Researcher: The target is an antitoxin Xre/MbcA/ParS-like toxin-binding domain-containing protein from Bacteroidota: MGKLEQYFKGEESWIKYSNLFGEDWTNSNFQLKLLEKCNGKLDIAKVIFYHLGENSLKWMDSNVPALDDLTPLECLNDEKLINRLKECLHRFP

The starting nanobody, numbered sequentially along its chain, is: QGQLVESGGGLVQPGGSLRLSCADAGSFFSKYVLGWYRQAPGKERELVARINSRGITIYADFVKGRFTISRDNAKSTLYLQMNSLKPEDTAMYYCAKLAYDDGRGVPSYWGQGTRVTVSA

Backbone model:
């Protein structure tokens, strides 16, 4: 069932998008815990924190309909699911 | 349900200024990521500016310092100050919010838009 990853526009597009959110990243204790939760993927952690702030860690463990009810944490296990998560994040307003 | 209502659009000459407002009748305004988008006839909707709950802003490249997004959490209102307006800025302008729905997802909500026309 992985529908969102079909629309993933590639790594170059994702990196350009994720770099927009770096100003909010200050290496706070919370942010470093989020980075660990994201398996060290700073690009993903930056986008999550910018949009969800203090709810970021909880969202990582939440079943998300746009991810076909997977959690963001579960999506970190393979490349197809990582692309699903990235596309989900790219579709945030 | 968080209904968003834009206002402040109108007709203005090139070089002029407008201030758009977006009022949110819902709760939790201070927690939202908010944005302004625009859509010219025959074009896709595009991001103009975004501001998160901590006040960190993002602007599209075409803004080039001419527009300023801001939020007033006490009044539950989002603003876009538009200076040095150009005919290319002519579009319907929309506000949007990203709402965190605890455990359910991250739904977005859109206003109905306010028209901005820049012409001599």

Modeller: All structures here are computed, so every effect on binding is a prediction rather than a measurement.

Researcher: The binder's Y32, in CDR1, has no steady contact with the target. What is the net effect of Y32S on binding?

Modeller: A predicted net gain over the starting design, so this variant becomes the template for further substitutions. Serine makes no lasting contact either, and the interface contacts don't explain the improvement.

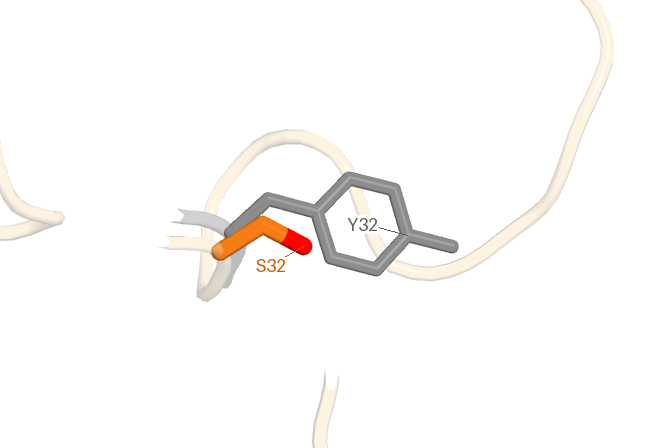
Y32S, with the old side chain gray and the new one orange; target residues, blue in close-ups, are too distant to appear here. Throughout, dashed lines are the polar contacts of just the one model drawn; the description keeps to bonds found in a majority of the models.

Researcher: In CDR3, Y100 rests against the target's N55, K58 and W59. Is Y100F a stronger or weaker binder than the template?

Modeller: Neither; it is predicted to bind about equally, and the template keeps tyrosine. Phenylalanine meets the same residues, which suggests that the aromatic ring does the packing and the hydroxyl adds little.

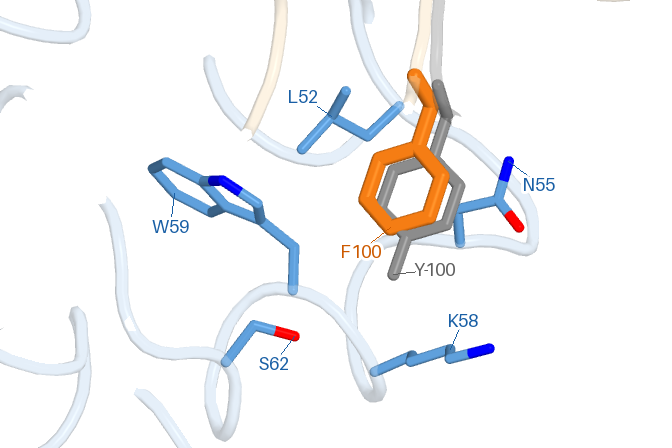
Y100F beside the target's L52, N55, K58, W59 and S62.

Researcher: I58, in CDR2, packs against the target's L20, F21 and Y50. Is I58V a gain, a loss or a wash?

Modeller: A wash in the predictions, so isoleucine stays. Valine reaches the same hydrophobic patch, and the binder's R50 adds a hydrogen bond to target Y17. A slightly smaller branched, nonpolar side chain seems sufficient.

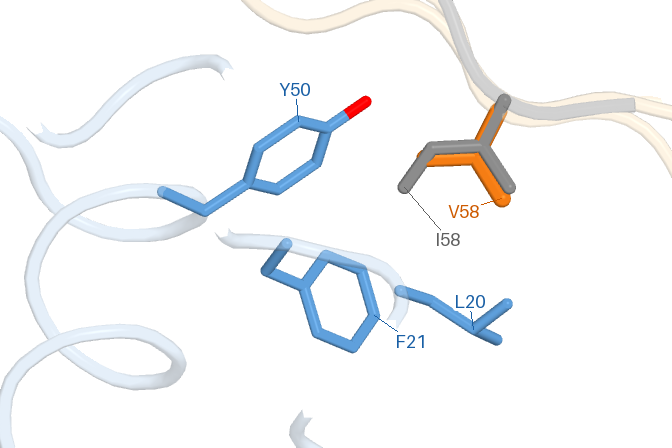
I58V with the target's L20, F21 and Y50.

Researcher: R54 in CDR2 lies against target D24 and F49, forms a salt bridge with D24, and hydrogen-bonds to the backbone of F49 and Y50. L98 in CDR3 touches target H51, F92 and P93. Is R54S/L98F likely to gain or lose affinity?

Modeller: It is predicted to lose a great deal, and neither substitution is kept. S54 has no stable contact, while F98 retains leucine's partners and adds target L52. The binder's Y37 and R50 gain hydrogen bonds to the target's P93 backbone and Y17, respectively. Losing arginine's polar network is a plausible cause, but the bulkier phenylalanine could contribute.

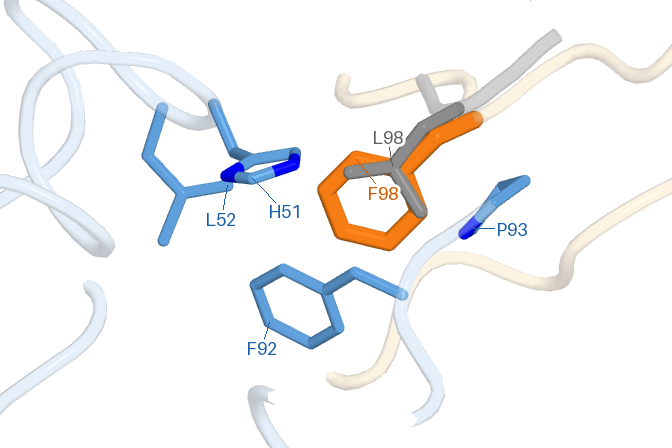
L98F among the target's H51, L52, F92 and P93.

Researcher: R54G/Y100P replaces that same arginine along with the tyrosine lying on target N55, K58 and W59. True or false: it boosts affinity.

Modeller: False; predicted affinity goes down, and the template stands. G54 makes no steady contact and P100 only grazes target N55, although the binder's Y37 and R50 gain the same hydrogen bonds as in the previous variant. The missing salt bridge and aromatic packing could both matter, as could altered loop flexibility.

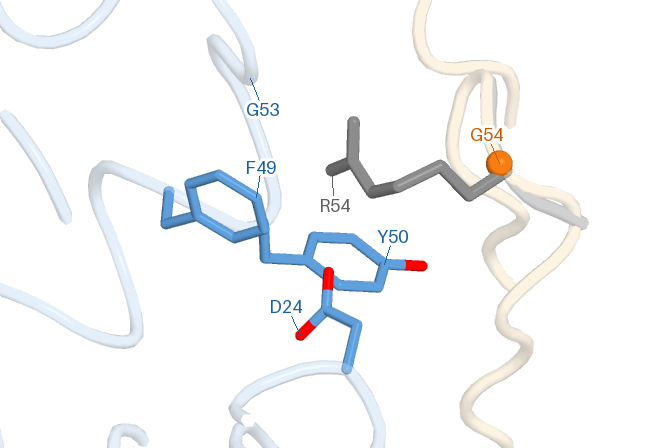
R54G near the target's D24, F49, Y50 and G53.

Researcher: N52 in CDR2 hydrogen-bonds to target D24, and both packs and hydrogen-bonds with target Y50, using backbone groups on either side. What is the net effect of N52Y?

Modeller: A large net loss in predicted binding, so it is dropped. The variant has no reliable modelled pose from which to read contacts. Tyrosine may be too large for a site where asparagine's compact amide fits.

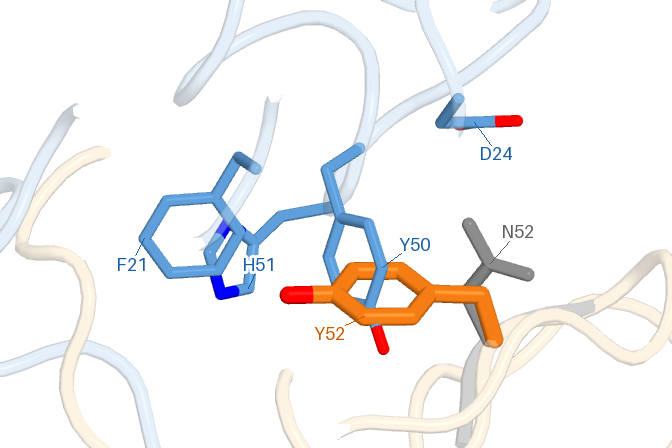
N52Y laid onto the template's pose, with target F21, D24, Y50 and H51.

Researcher: I58H changes the isoleucine that sits on target L20, F21 and Y50. Stronger or weaker than the template?

Modeller: Much weaker, by prediction, and it is not kept. Its placement on the target is uncertain. I would infer that a flat, polar imidazole suits this hydrophobic patch less well than isoleucine or valine.

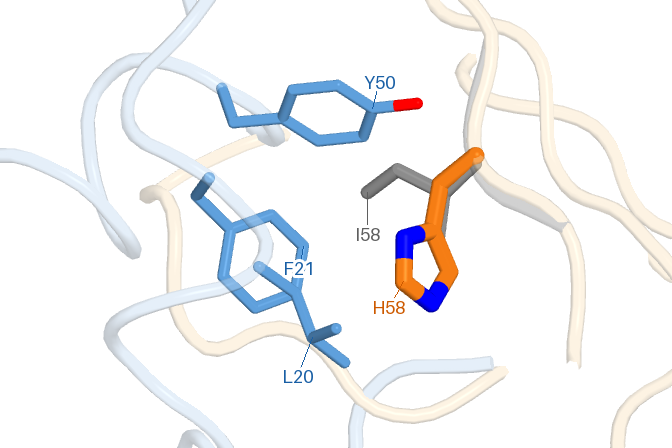
I58H laid onto the template's pose, with target L20, F21 and Y50.

Researcher: N52S replaces the asparagine bonded to target D24 and Y50. Gain, loss or wash?

Modeller: A large predicted loss, so asparagine remains. Serine still lies against target Y50 and bonds to it through its own backbone, but the hydrogen bonds to D24 and the Y50 backbone disappear. Being small and polar is apparently not enough; the site seems to need the amide's reach and bonding geometry.

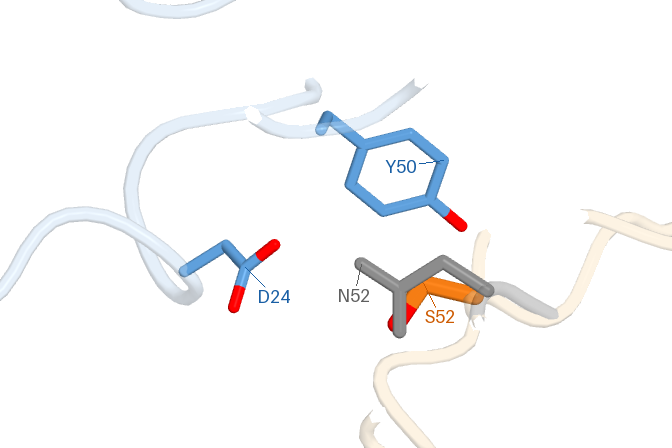
N52S beside the target's D24 and Y50.

Researcher: Assess I58W, again at the target's L20, F21 and Y50 patch. Is it likely to gain or lose affinity?

Modeller: It is expected to lose heavily, and the template is unchanged. No dependable bound arrangement emerges. Tryptophan is hydrophobic, so the likely difficulty is size and shape, with an indole crowding a space that suits a compact aliphatic group.

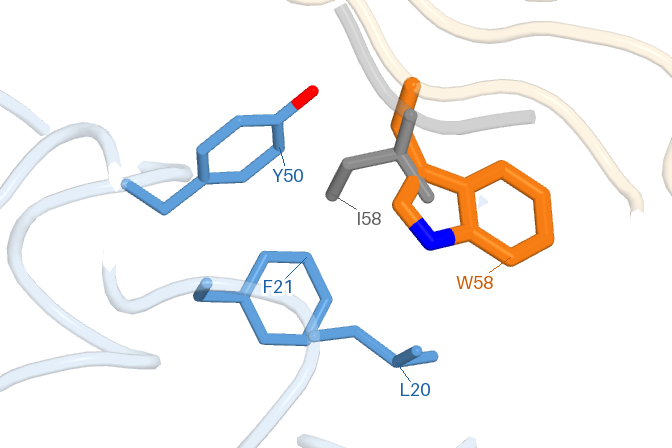
I58W with the target's L20, F21 and Y50.

Researcher: R54N alters only the arginine that pairs with target D24 and bonds to the backbone of F49 and Y50. True or false: affinity rises.

Modeller: False; computed affinity falls sharply, and arginine stays. Asparagine holds no steady contact, probably because it is too short to reach those partners and has no charge to pair with the aspartate. This substitution isolates the importance of binder position 54.

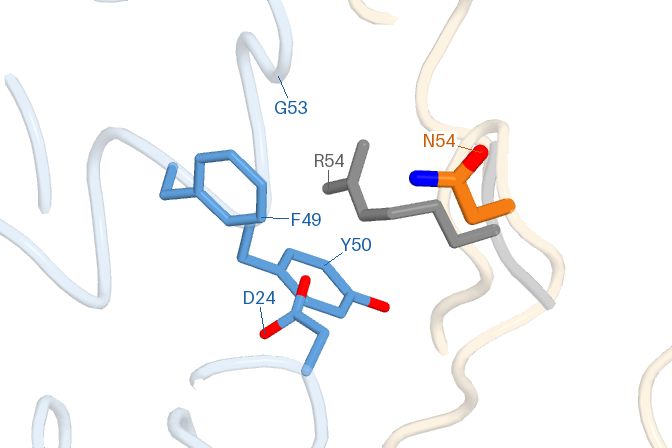
R54N near the target's D24, F49, Y50 and G53.

Researcher: N52F/S108I changes the asparagine bonded to target D24 and Y50, plus a CDR3 serine touching target P93. What is the net effect?

Modeller: A large predicted loss, and neither is carried forward. The pose is too uncertain to assign contacts to either residue. Phenylalanine cannot supply the amide's hydrogen bonds, which fits the other results at binder position 52, but the effect of S108I cannot be separated out.

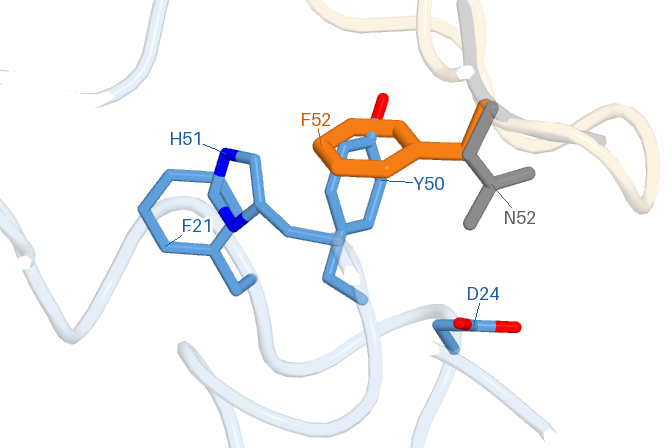
N52F laid onto the template's pose, with target F21, D24, Y50 and H51.

Researcher: K31 in CDR1 forms a salt bridge with target E54. Does K31T make a stronger or weaker binder?

Modeller: A much stronger one in the predictions, and it joins Y32S in the template. Threonine gives up the salt bridge and makes no lasting contact of its own, so the contacts don't account for the gain. In general, an exposed salt bridge can be worth little, since both charges also interact well with water.

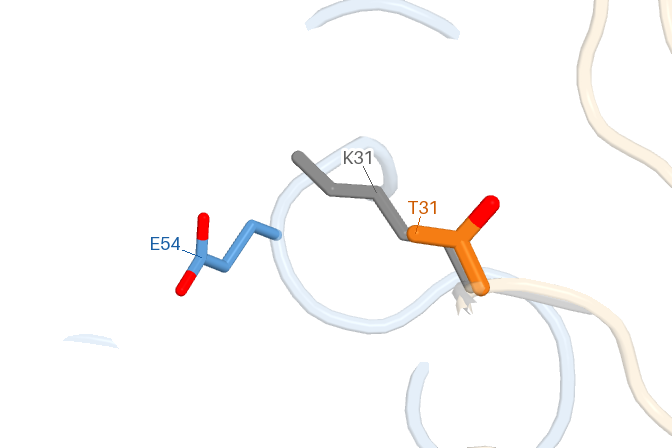
K31T with the target's E54.

Researcher: I51 in CDR2 only brushes target Y50. Is I51P a gain, a loss or a wash?

Modeller: A large computed loss, so it is set aside. There is no trustworthy pose for this variant. Proline restricts the backbone and removes its amide hydrogen, so it may distort the strand that positions the binder's neighbouring R50 and N52.

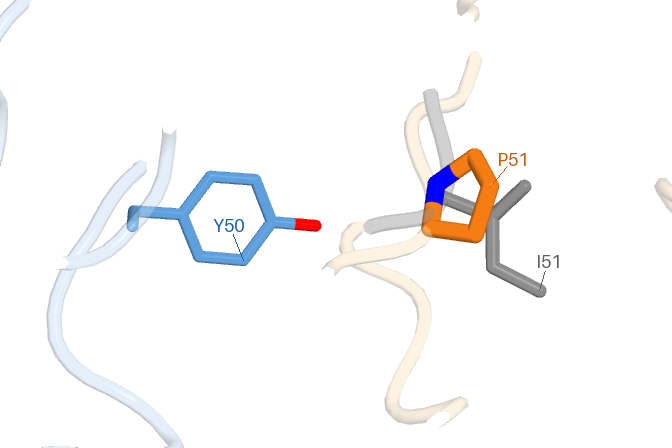
I51P beside the target's Y50.

Researcher: I58T puts threonine where isoleucine meets target L20, F21 and Y50. Is affinity likely to rise or fall?

Modeller: It is predicted to fall, and isoleucine is retained. Threonine only skims target L20 and Y50 and no longer contacts F21. It is close in shape to valine, which is tolerated, so the likely cost is a hydroxyl on a nonpolar surface.

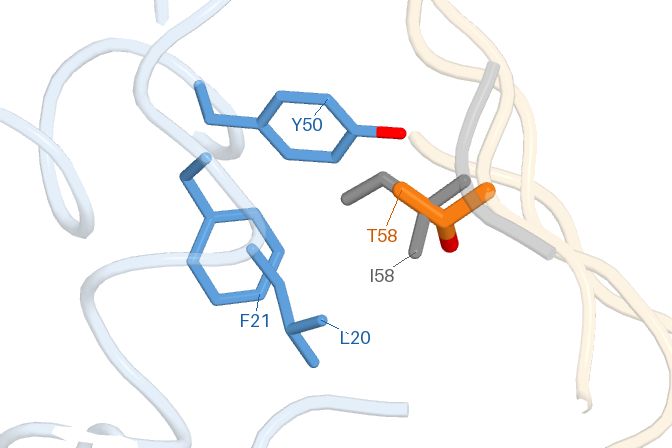
I58T with the target's L20, F21 and Y50.

Researcher: In the current template's CDR3, Y100 rests on target N55 and W59, and D102 forms a salt bridge with target K58. True or false: Y100N/D102W improves affinity.

Modeller: False; modelled affinity drops steeply, and the pair is discarded. Both new residues hydrogen-bond to target N55, and W102 lies against N55 and K58. The binder's Y37 and R50 also gain contacts. These apparently fail to make up for the lost salt bridge and ring packing on target W59, though neither substitution can be blamed alone.

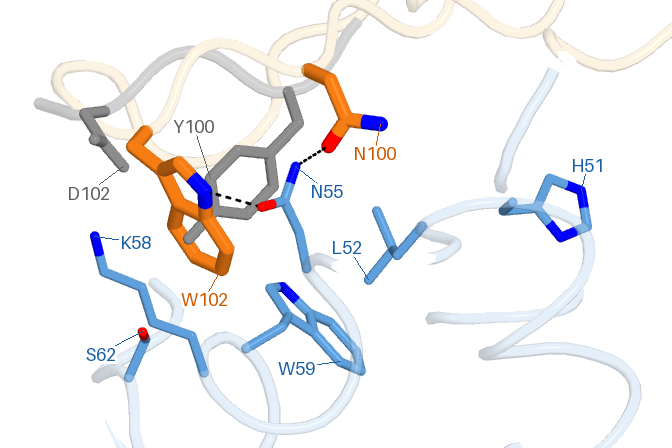
Y100N/D102W with target H51, L52, N55, K58, W59 and S62.

Researcher: R54F exchanges the arginine that engages target D24, F49 and Y50 for an aromatic residue. What is the net effect?

Modeller: A net loss in predicted binding, so arginine remains. Phenylalanine settles against target F49 and G53, while the binder's V33 gains contact with target Y50, and Y100 with target K58. This packing seems not to repay the loss of arginine's salt bridge and hydrogen bonds.

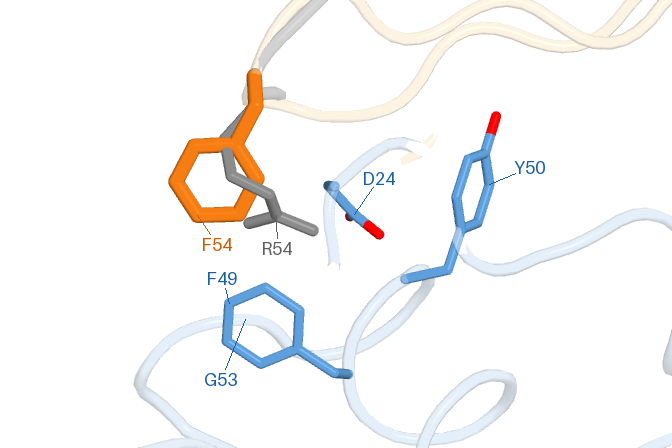
R54F near the target's D24, F49, Y50 and G53.

Researcher: Y100W/P107L changes the tyrosine on target N55 and W59, and a CDR3 proline with no steady target contact. Stronger or weaker than the template?

Modeller: Stronger, as modelled, and both substitutions enter the template. W100 covers target K58 as well as N55 and W59. L107 makes no steady contact, and the binder's R50 loses its hydrogen bond to the target's P93 backbone. The broader ring may pack better, or replacing proline may let the loop settle differently; this variant cannot tell those apart.

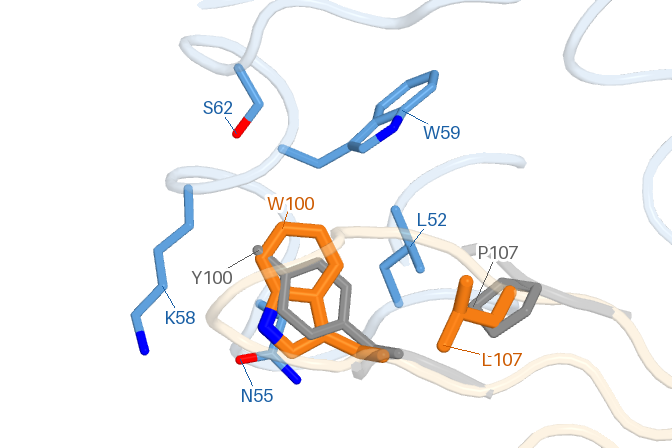
Y100W/P107L with the target's L52, N55, K58, W59 and S62.

Researcher: The binder's L98 sits against target H51, F92 and P93, and its S108 also touches P93. Is L98E/S108K likely to gain or lose affinity?

Modeller: It is expected to lose a lot, so the template holds. E98 keeps leucine's partners and hydrogen-bonds to target H51, while K108 contacts target F92 and P93. The binder's R50 touches target H51 and regains its bond to P93, but its V106 loses contact with target L52 and W59. Placing charges against this largely nonpolar surface is probably costly, although each substitution's share is unknown.

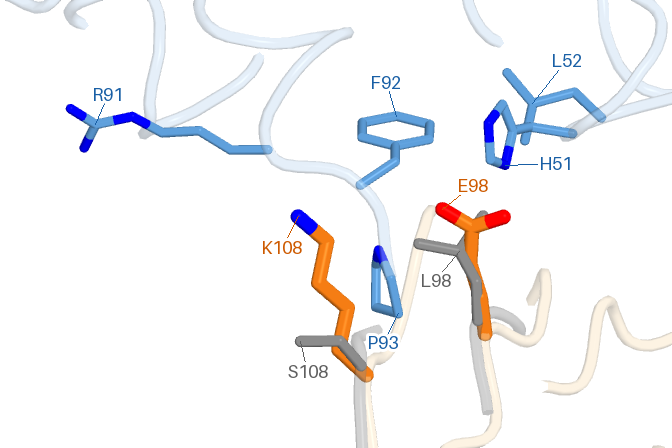
L98E/S108K with the target's H51, L52, R91, F92 and P93.

Researcher: Which design ranks best overall?

Modeller: The one carrying K31T/Y32S/Y100W/P107L. It is predicted to bind far better than the start, with a confidently modelled interface. Its sequence is: QGQLVESGGGLVQPGGSLRLSCADAGSFFSTSVLGWYRQAPGKERELVARINSRGITIYADFVKGRFTISRDNAKSTLYLQMNSLKPEDTAMYYCAKLAWDDGRGVLSYWGQGTRVTVSA

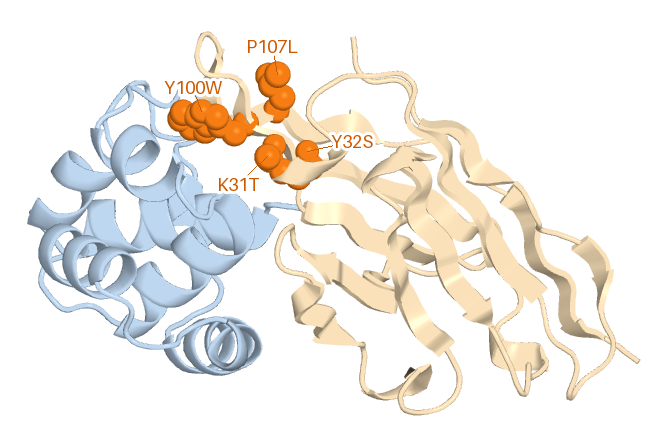
The whole final complex, with the target pale blue, the binder pale orange and side chains that differ from the start as orange spheres.

Researcher: What does this target want from a binder?

Modeller: In CDR2, the predictions favor asparagine at 52 and arginine at 54, bonding to target D24 and the backbone around Y50. Binder position 58 needs a compact nonpolar side chain, isoleucine or valine, against target L20, F21 and Y50. The binder's V33, Y37, R50, I56, V106 and W110 also line the interface, though no variant tests them.

In CDR3, they favor an aromatic ring at 100 over target N55, K58 and W59, with tryptophan alongside binder L107 ranking best. Keeping the binder's L98 and S108 near target P93, and D102 opposite target K58, is also favored, on evidence from paired substitutions only. In CDR1, the small polar T31 and S32 are preferred despite making no steady contact.

The predictions argue against replacing the binder's N52 or R54, putting proline at 51, using bulky or polar side chains at 58, and introducing charges at 98 and 108 together.